# Designing a minibinder for molybdopterin synthase

The target is the catalytic subunit of a bacterial molybdopterin synthase.

Target sequence: MSVSAILRSGPFRADAELGLFLGGRQGDGAVVTFVGLARDSAVDGPVSGLYLDHYPGFTERSLETIAADAARRFAISDIHVVHRCGGVRPGEAIVFVAVAAPHRRAAFEAADYLMDRLKTEAAFWKREDGPDGSRWIEPTDNDRADRARWSD

Starting binder sequence: MPVTEEDFDALNERLKRMAAEGAPKEELEEAAEEVLEAAYDLIERGLGESRFQRIDPAVIADVKAR

This is the structural model for those sequences.
């Protein structure tokens, strides 16, 4: 079982990350991937950018801790997470998750669990930038409800 | 004794007051890192939902700026 969680300040290619993650696997029957993308709109109107502030050291620790927890909780072989920080333009990947497991259910559940924790607990401060200015946003009530589905 | 949610709240309120009162940057940095460590401890035990986000992003930006 291995765990990788990486913070990137610049754009990354999710397809390249998936290609590397798939290479050389022989014992796993499933790989599940999720790619979160920055949208060009929100409830309040157009979005010109997303800014993900972080605290060096603490943010990396939070990603590693959450990914390691998912790996302990589910019967999986490998986790790879790439998460952006800094300025993210619409259409860019914010987060890439890949989970490998012998069987598909554990891979799906681990990816779902990991994303619910990342959205609500990773040490990021999100700012939406738009034509009328910028605002800091928090996890939504739906994000919190999704997190609450999982027992500790 | 493990950090409680109440401990985090108290540390975070203290940080907020220090920032409002214009505390020296070095003192704000120390206080911010104490709050961050408390949030991290809660996350490590699965109790960290939204804890980092409750810390004022303007204070975080100010501490990091110099």
């Amino acid at each position: 079982m291995s765990v990788s969680a990486i913070l990137r300040s610049g754009p990354f290619r999710a397809d390249a990350e998936l290609g590397l993650f798939l290479g050389g696997r022989q014992g796993d029957g499933a790989v599940v991937t999720f790619v979160g993308l920055a949208r060009d709109s929100a409830v309040d109107g157009p979005v010109s950018g997303l800014y993900l502030d972080h605290y060096p050291g603490f943010t990396e620790r939070s990603l590693e801790t959450i990914a390691a927890d998912a790996a302990r909780r589910f019967a999986i072989s490998d986790i790879h997470v790439v998460h952006r920080c800094g300025g993210v333009r619409p259409g860019e990947a914010i987060v890439f998750v890949a989970v490998a497991a012998p069987h598909r259910r554990a891979a799906f559940e681990a990816a779902d669990y990991l994303m619910d924790r990342l959205k609500t607990e990773a040490a990021f401060w999100k700012r939406e930038d738009g034509p009328d200015g910028s605002r800091w946003i928090e996890p939504t009530d739906n994000d919190r409800a999704d997190r609450a589905r999982w027992s500790d | 004794m493990p950090v409680t949610e109440e401990d985090f709240d108290a540390l975070n309120e203290r940080l907020k007051r220090m920032a409002a009162e214009g505390a020296p940057k070095e003192e704000l940095e120390e206080a911010a890192e104490e709050v961050l460590e408390a949030a991290y401890d809660l996350i490590e035990r699965g109790l960290g939902e939204s804890r980092f986000q409750r810390i004022d992003p303007a204070v975080i930006a100010d501490v990091k700026a110099r």

Every structure here, and every verdict on whether an edit strengthens, weakens or preserves binding, is computed rather than measured.

## The binder's loop and helix 3

Problem 1. Is the G48D and E49N variant predicted to improve on the starting design, the first baseline?

Solution. No, it is a large step backward. In the binder's loop, D48 forms a salt bridge with target R144, while N49 leaves R144 for target T120, E121, A122 and P139. Binder I43 loses its hydrogen bond to target R117, and binder Q53 its bond to target A122. The loop seems to rearrange at a cost the new contacts cannot repay.

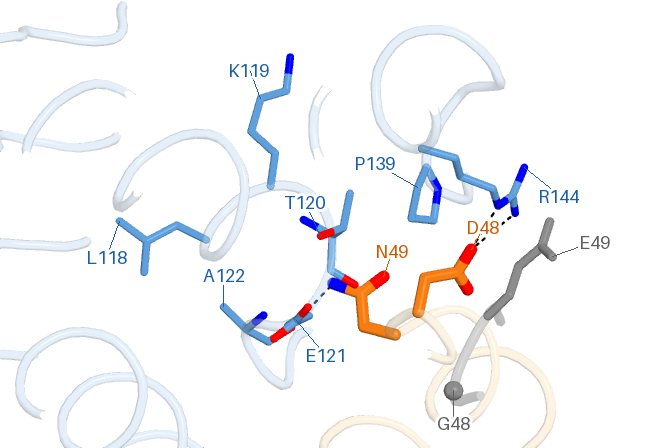
G48D and E49N near target T120, E121, A122, P139 and R144, with the old binder laid onto the new pose, old side chains gray, new ones orange and target residues blue. Each close-up shows one of several predicted models, with close polar atoms joined by dashes; a bond that most other predictions lack is treated as absent in the text.

Problem 2. Is G46H expected to be an upgrade over the baseline for binding?

Solution. No, it is a severe downgrade. Loop residue G46 only grazes target R117, R147 and D152, and the histidine variant cannot be placed reliably. Perhaps this spot needs glycine's small size or backbone freedom.

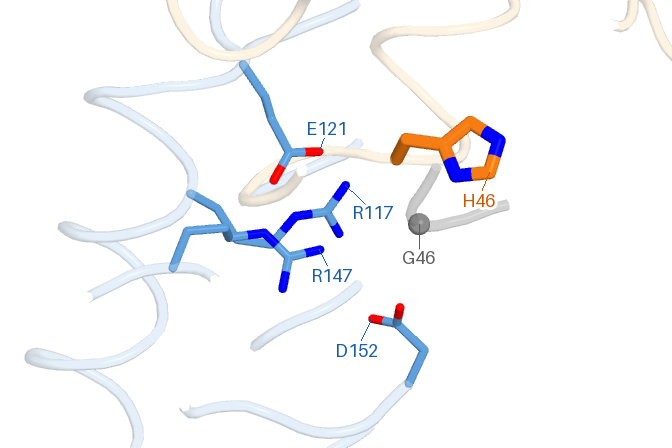
G46H laid onto the earlier pose, beside target R117, E121, R147 and D152.

Problem 3. Do Q53L and I60Y give better predicted affinity than the baseline has?

Solution. No, much poorer predicted affinity. Loop residue Q53 hydrogen-bonds to the target backbone at A122 and F124, and I60 in helix 3 rests against target Y55 and W125. The variant has no dependable pose. Leucine cannot make glutamine's side-chain bonds, and tyrosine may crowd the aromatic rings, so either edit could be responsible.

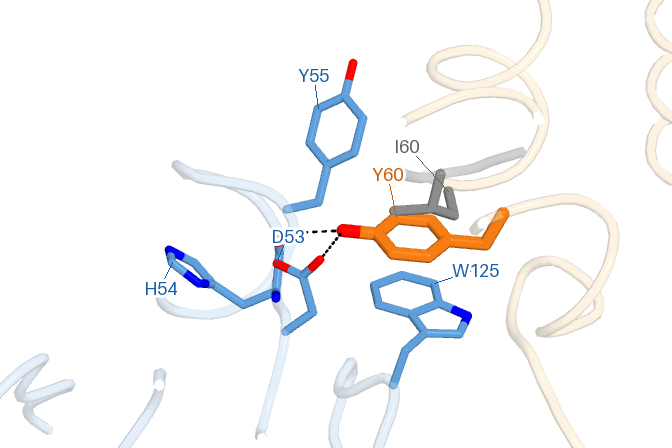
I60Y with target D53, H54, Y55 and W125.

Problem 4. Does the E49T and A58E variant outperform the baseline in modelled binding?

Solution. Yes, it outperforms and becomes the baseline. Loop position 49 trades packing against target R144 for light contact with T120, E121, R144 and R147. In helix 3, where A58 has no lasting partner, E58 hydrogen-bonds to target W136. Glutamate suits tryptophan's ring NH, though this round cannot separate the edits.

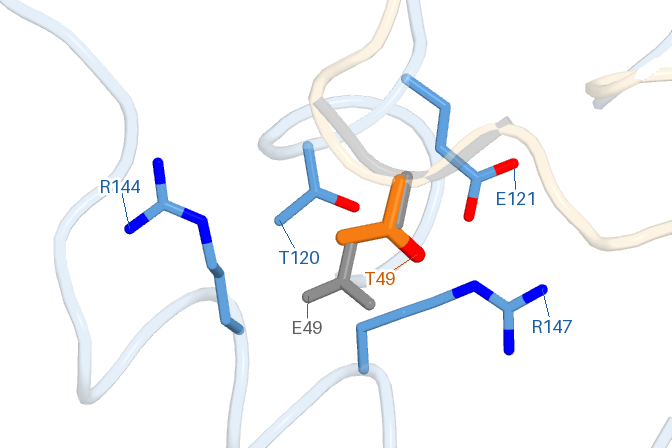
E49T with target T120, E121, R144 and R147.

Problem 5. Is the S50W variant a predicted improvement over the baseline?

Solution. No, it is a step backward. Loop residue S50 pairs backbone to backbone with target T120 and hydrogen-bonds to target R144. W50 instead leans on target T120 and P139, and this bulkier packing apparently fails to replace the hydrogen bonds.

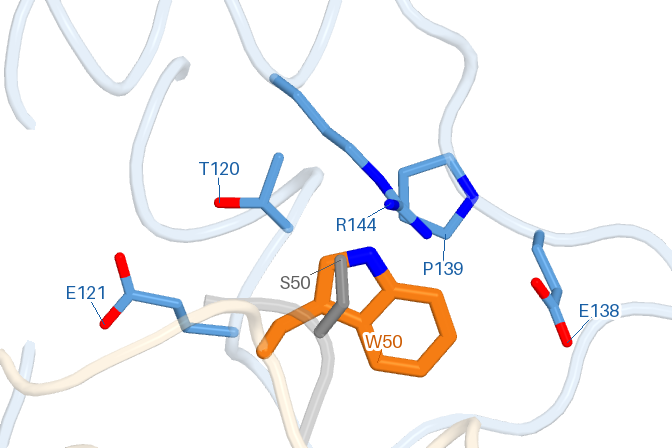
S50W with target T120, E121, E138, P139 and R144.

Problem 6. Are G48Y and Q53L together a computed upgrade for binding?

Solution. No, they are a large downgrade. Loop position 48 only brushes target E121, before and after. L53 gives up glutamine's bonds to target A122 and F124 and its packing against P139, merely skimming W125. Binder Y40 also stops packing against target T65. Both variants containing Q53L fare badly, suggesting that glutamine matters, although neither isolates it.

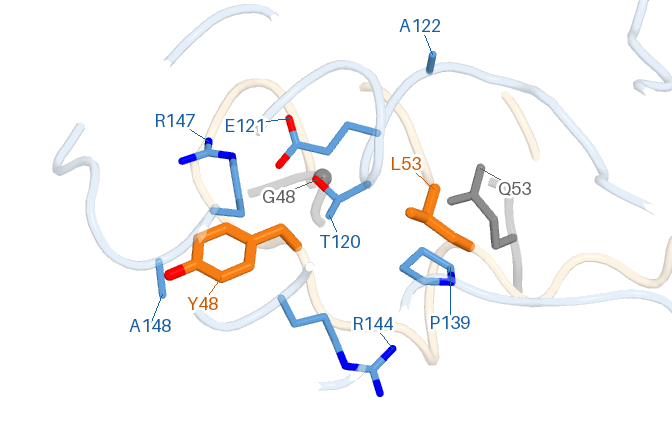
G48Y and Q53L with target T120, E121, A122, P139 and R144.

## Helices 2 and 3 and the loop between them

Problem 7. Do Y40M and I43Q give this binder better modelled affinity?

Solution. Yes, modelled affinity improves, and both helix 2 edits join the baseline. M40 loses tyrosine's hydrogen bond to target T65 but lies along R61, S62 and T65. Position 43 exchanges a backbone bond to target R117 and packing against E121 for contact with S62 and a bond to the E121 backbone. Binder E44 gains a salt bridge with target R61. The flexible pair may fit this helical surface more comfortably.

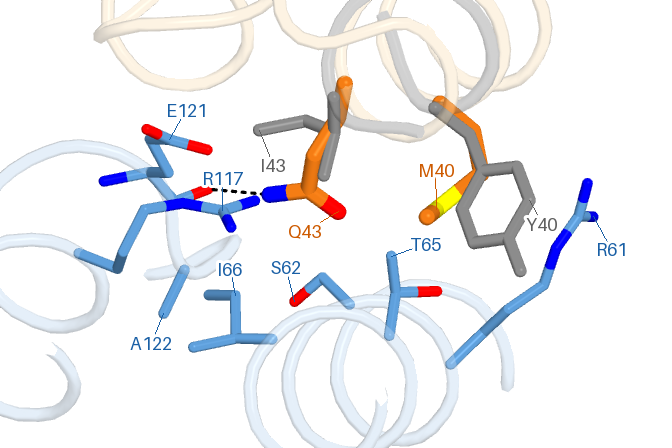
Y40M and I43Q with target R61, S62, T65, R117 and E121.

Problem 8. Is the T49N and I60N variant expected to outperform the baseline?

Solution. No, it underperforms badly. In the loop, N49 loses threonine's hydrogen bond to target E121. In helix 3, N60 bonds to target D53 and still meets W125 but leaves Y55, while binder L36 loses target W125. A polar amide probably covers these rings poorly, though the loop edit may share the blame.

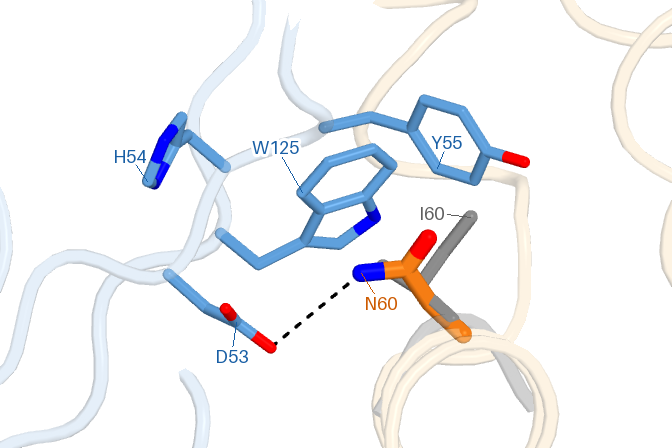
I60N with target D53, H54, Y55 and W125.

Problem 9. Is the I55M and P57G variant an improvement in predicted binding?

Solution. No, it is a long step backward. In the baseline, loop residue I55 holds target W125 through packing and a backbone hydrogen bond, and P57 in helix 3 sits against target W125 and W136. The variant yields no trustworthy pose. Replacing rigid proline with glycine may loosen this segment, but methionine's part is unknown.

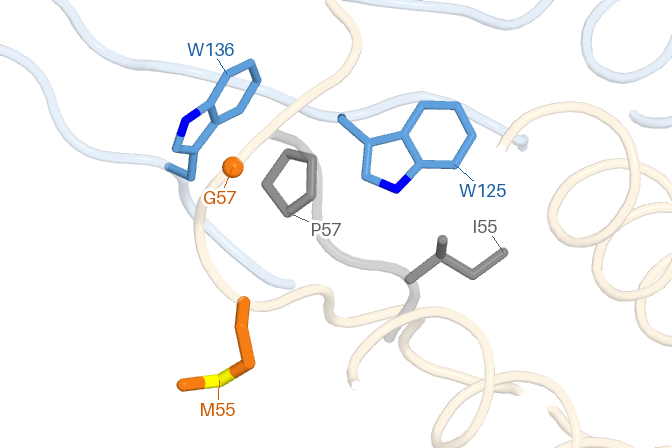
I55M and P57G laid onto the earlier pose, beside target W125 and W136.

## The periphery and the loop

Problem 10. Is M1R a predicted upgrade over the baseline?

Solution. No, it is a sideways move and is not kept. Neither residue at the binder's N terminus steadily touches the target. Elsewhere, binder E58 gains packing against target W136, and binder S50 loses its backbone pairing with target T120.

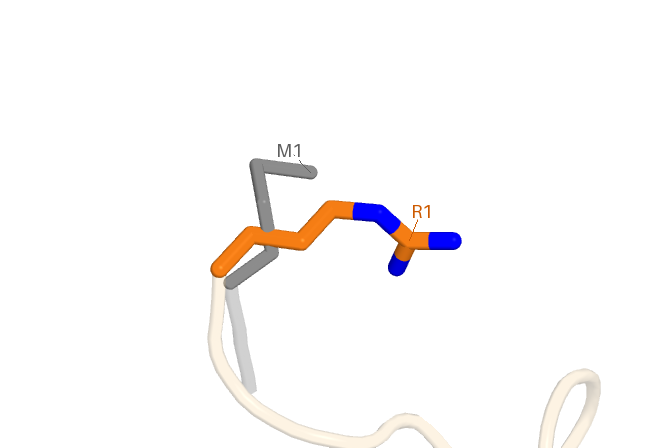
M1R, with no target residue near enough to draw.

Problem 11. Does E26A give better computed affinity than the baseline has?

Solution. No, computed affinity is about equal, so E26 stays. This helix 2 position has no stable target contact with either side chain, which probably explains the tie. Added packing of binder E58 against target W136 brings no evident benefit.

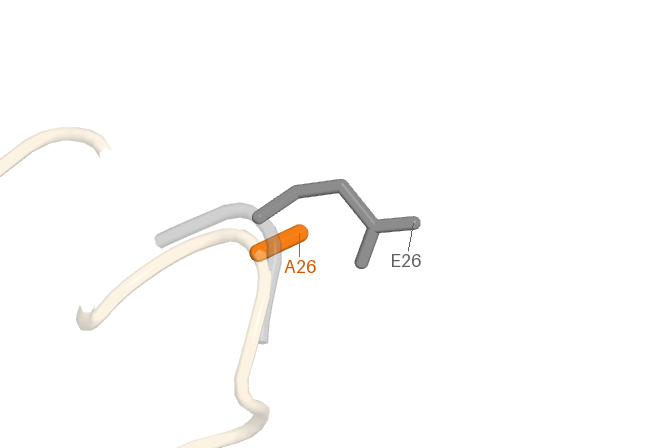
E26A, with no target residue within drawing range.

Problem 12. Does the F52R variant outperform the baseline in predicted binding?

Solution. No, it underperforms by a wide margin. Loop residue F52 covers target A123 and bonds through its backbone to W125, whereas R52 finds no steady partner. Binder S50 loses its bonds to target T120, and binder E44 its salt bridge with target R61. The hydrophobic ring likely seats the loop in a way that charged arginine cannot.

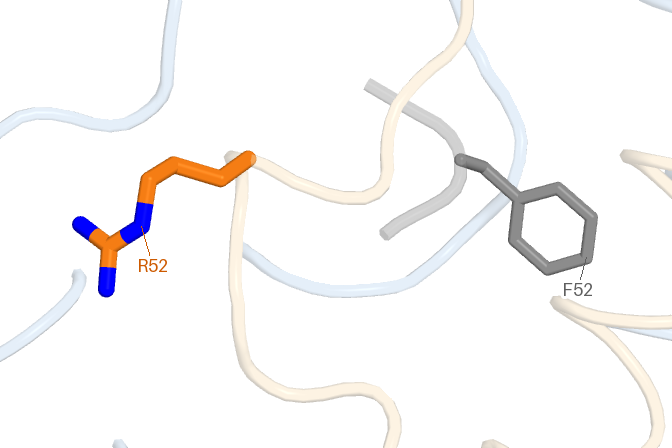
F52R with the old binder laid onto the new pose and no target residue near enough to draw.

## Helix 2 and its surroundings

Problem 13. Is the Q43L and P57K variant a modelled improvement over the baseline?

Solution. No, it is on par, and neither edit is kept. In helix 2, L43 loses the bond to the target's E121 backbone but packs against S62, T65, I66 and E121. In helix 3, K57 meets target W125 and W136 as proline does. Binder L36 leaves target W125, and binder S50 and E58 each shed a hydrogen bond, to target T120 and W136 respectively. The broader packing may offset these losses.

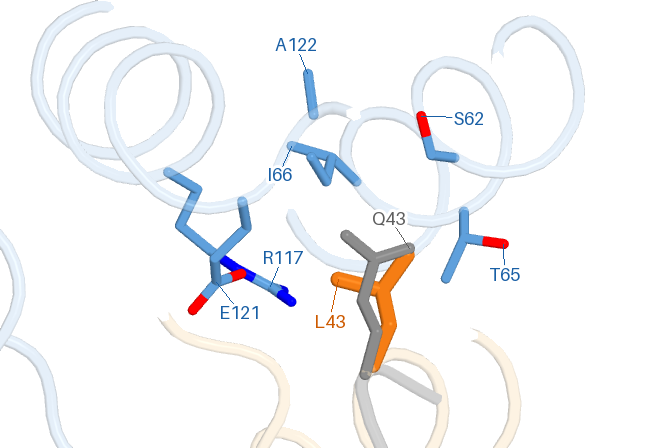
Q43L with target S62, T65, I66 and E121.

Problem 14. Are M40Y and T49Q an upgrade for expected binding?

Solution. No, they are a downgrade. Back in helix 2, tyrosine shifts contact from target T65 to F58 and bonds to the F58 and S62 backbones. Loop residue Q49 bonds to target R144 instead of E121. Binder Q43 loses its bond to target E121, binder E44 its bridge to target R61, and binder S50 its backbone pairing with target T120. Either larger side chain could be disturbing this network.

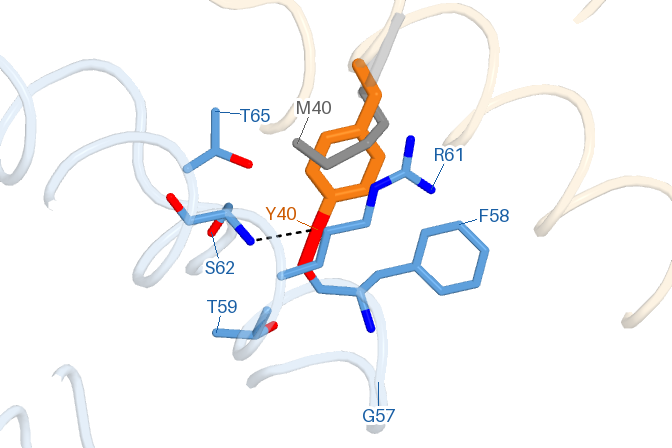
M40Y with target F58, R61, S62 and T65.

Problem 15. Does M40L give this binder better predicted affinity?

Solution. No, predicted affinity is about equal, and M40 remains. Leucine keeps target R61 and S62 but not T65. Binder E44 reaches target T65 while losing its bridge to R61, and binder Q43 picks up target I66. Either nonaromatic, hydrophobic side chain appears adequate at this helix 2 position.

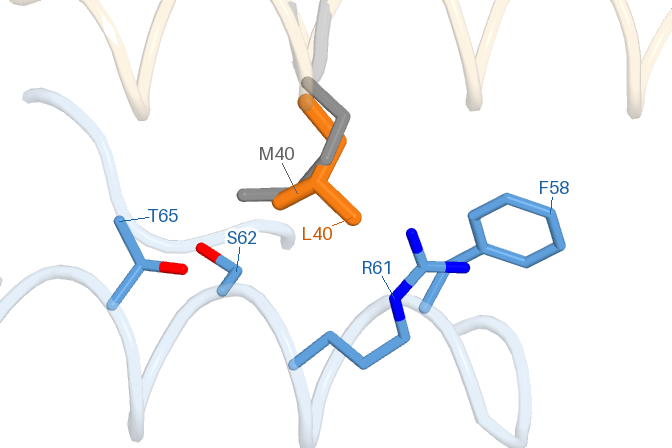
M40L with target F58, R61, S62 and T65.

Problem 16. Is the E33K variant predicted to outperform the baseline?

Solution. No, they perform alike, so E33 stays. This helix 2 glutamate hydrogen-bonds to target Y55 and lies against Y55 and F58, while lysine retains only the Y55 packing. Neither the bond nor the negative charge seems essential.

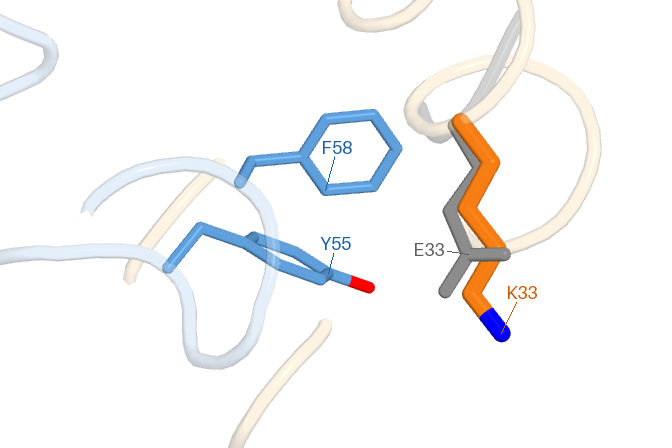
E33K with target Y55 and F58.

Problem 17. Is the A19V variant an improvement in computed binding?

Solution. Yes, it is an improvement and becomes the baseline. Position 19 in helix 1 has no steady target contact before or after. Binder A32, Q43 and E44 gain packing against target Y55, E121 and T65 respectively, while binder E33 loses its bond to target Y55 and binder E44 its bridge to target R61. Valine may adjust how the helices sit, but the contacts do not clearly explain the gain.

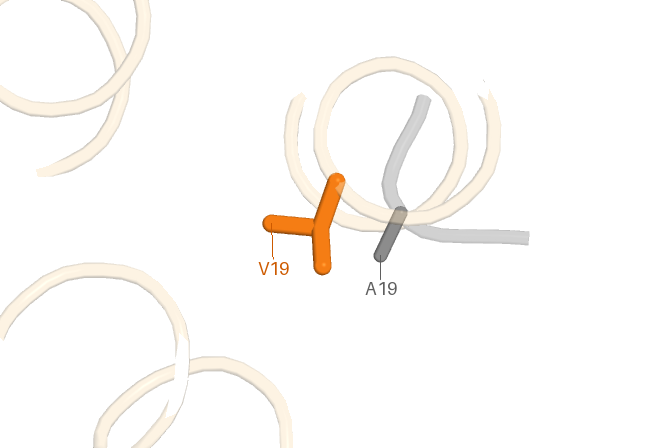
A19V, with no target residue close enough to show.

Problem 18. Are G46Q and T49S a predicted upgrade over the baseline?

Solution. No, these loop edits are a downgrade. Where glycine only skims target D152, Q46 packs against R117 and D152 and bonds to R147. S49 still touches target E121 but lacks threonine's bonds to T120 and E121 and its contact with R144. Binder Q43 gains a bond to target S62 and binder I55 packs against target W125, yet the packing gained in the previous round disappears. Losing glycine's flexibility or threonine's bonds may outweigh the additions.

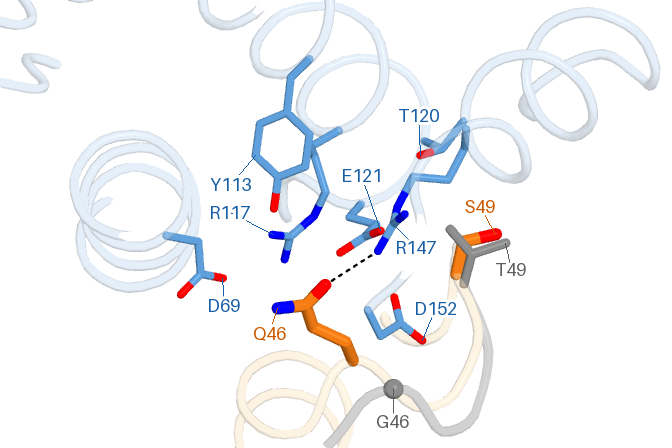
G46Q and T49S with target R117, T120, E121, R147 and D152.

## The whole interface

The best design carries A19V, Y40M, I43Q, E49T and A58E. It is predicted to bind far better than the start, and its interface is modelled with confidence.

Final binder sequence: MPVTEEDFDALNERLKRMVAEGAPKEELEEAAEEVLEAAMDLQERGLGTSRFQRIDPEVIADVKAR

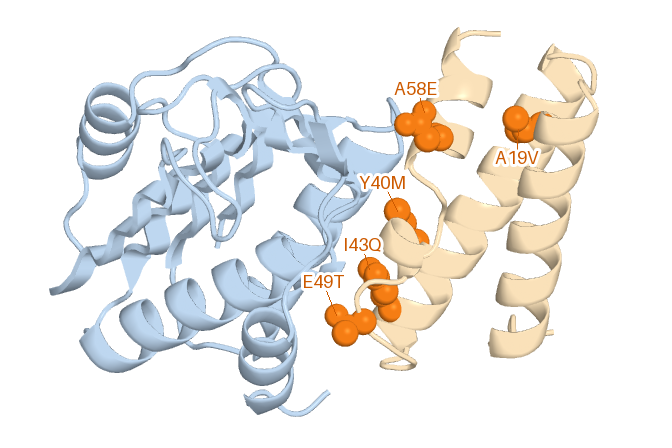
The final complex, with the target pale blue, the binder pale orange and the side chains that differ from the start as orange spheres.

The predictions favor nonpolar cover for the target's aromatic patch of Y55, F58, W125 and W136, supplied by binder A32, L36, P57 and I60. Polar partners line its edge: binder E37 pairs with target R61, binder K64 with target D53, and binder E58 with target W136. Against the target helix bearing R61, S62 and T65, methionine or leucine serves at binder position 40, accompanied by Q43 and E44.

Along target T120 to W125, the predictions favor a binder loop with glycine at 46 and 48, the small hydrogen-bonding residues T49 and S50, a hydrophobic ring at 52 and glutamine at 53, though several of these preferences rest on paired edits. Away from the interface, valine is favored over alanine at binder position 19, while the edits at 1, 26 and 33 make little difference.

The changes to avoid, by these predictions, are added bulk at binder positions 46 to 50 and arginine at 52. Variants that remove the amide at 53, put glycine at 57, or place asparagine or tyrosine at 60 also fare poorly, even when they make new contacts.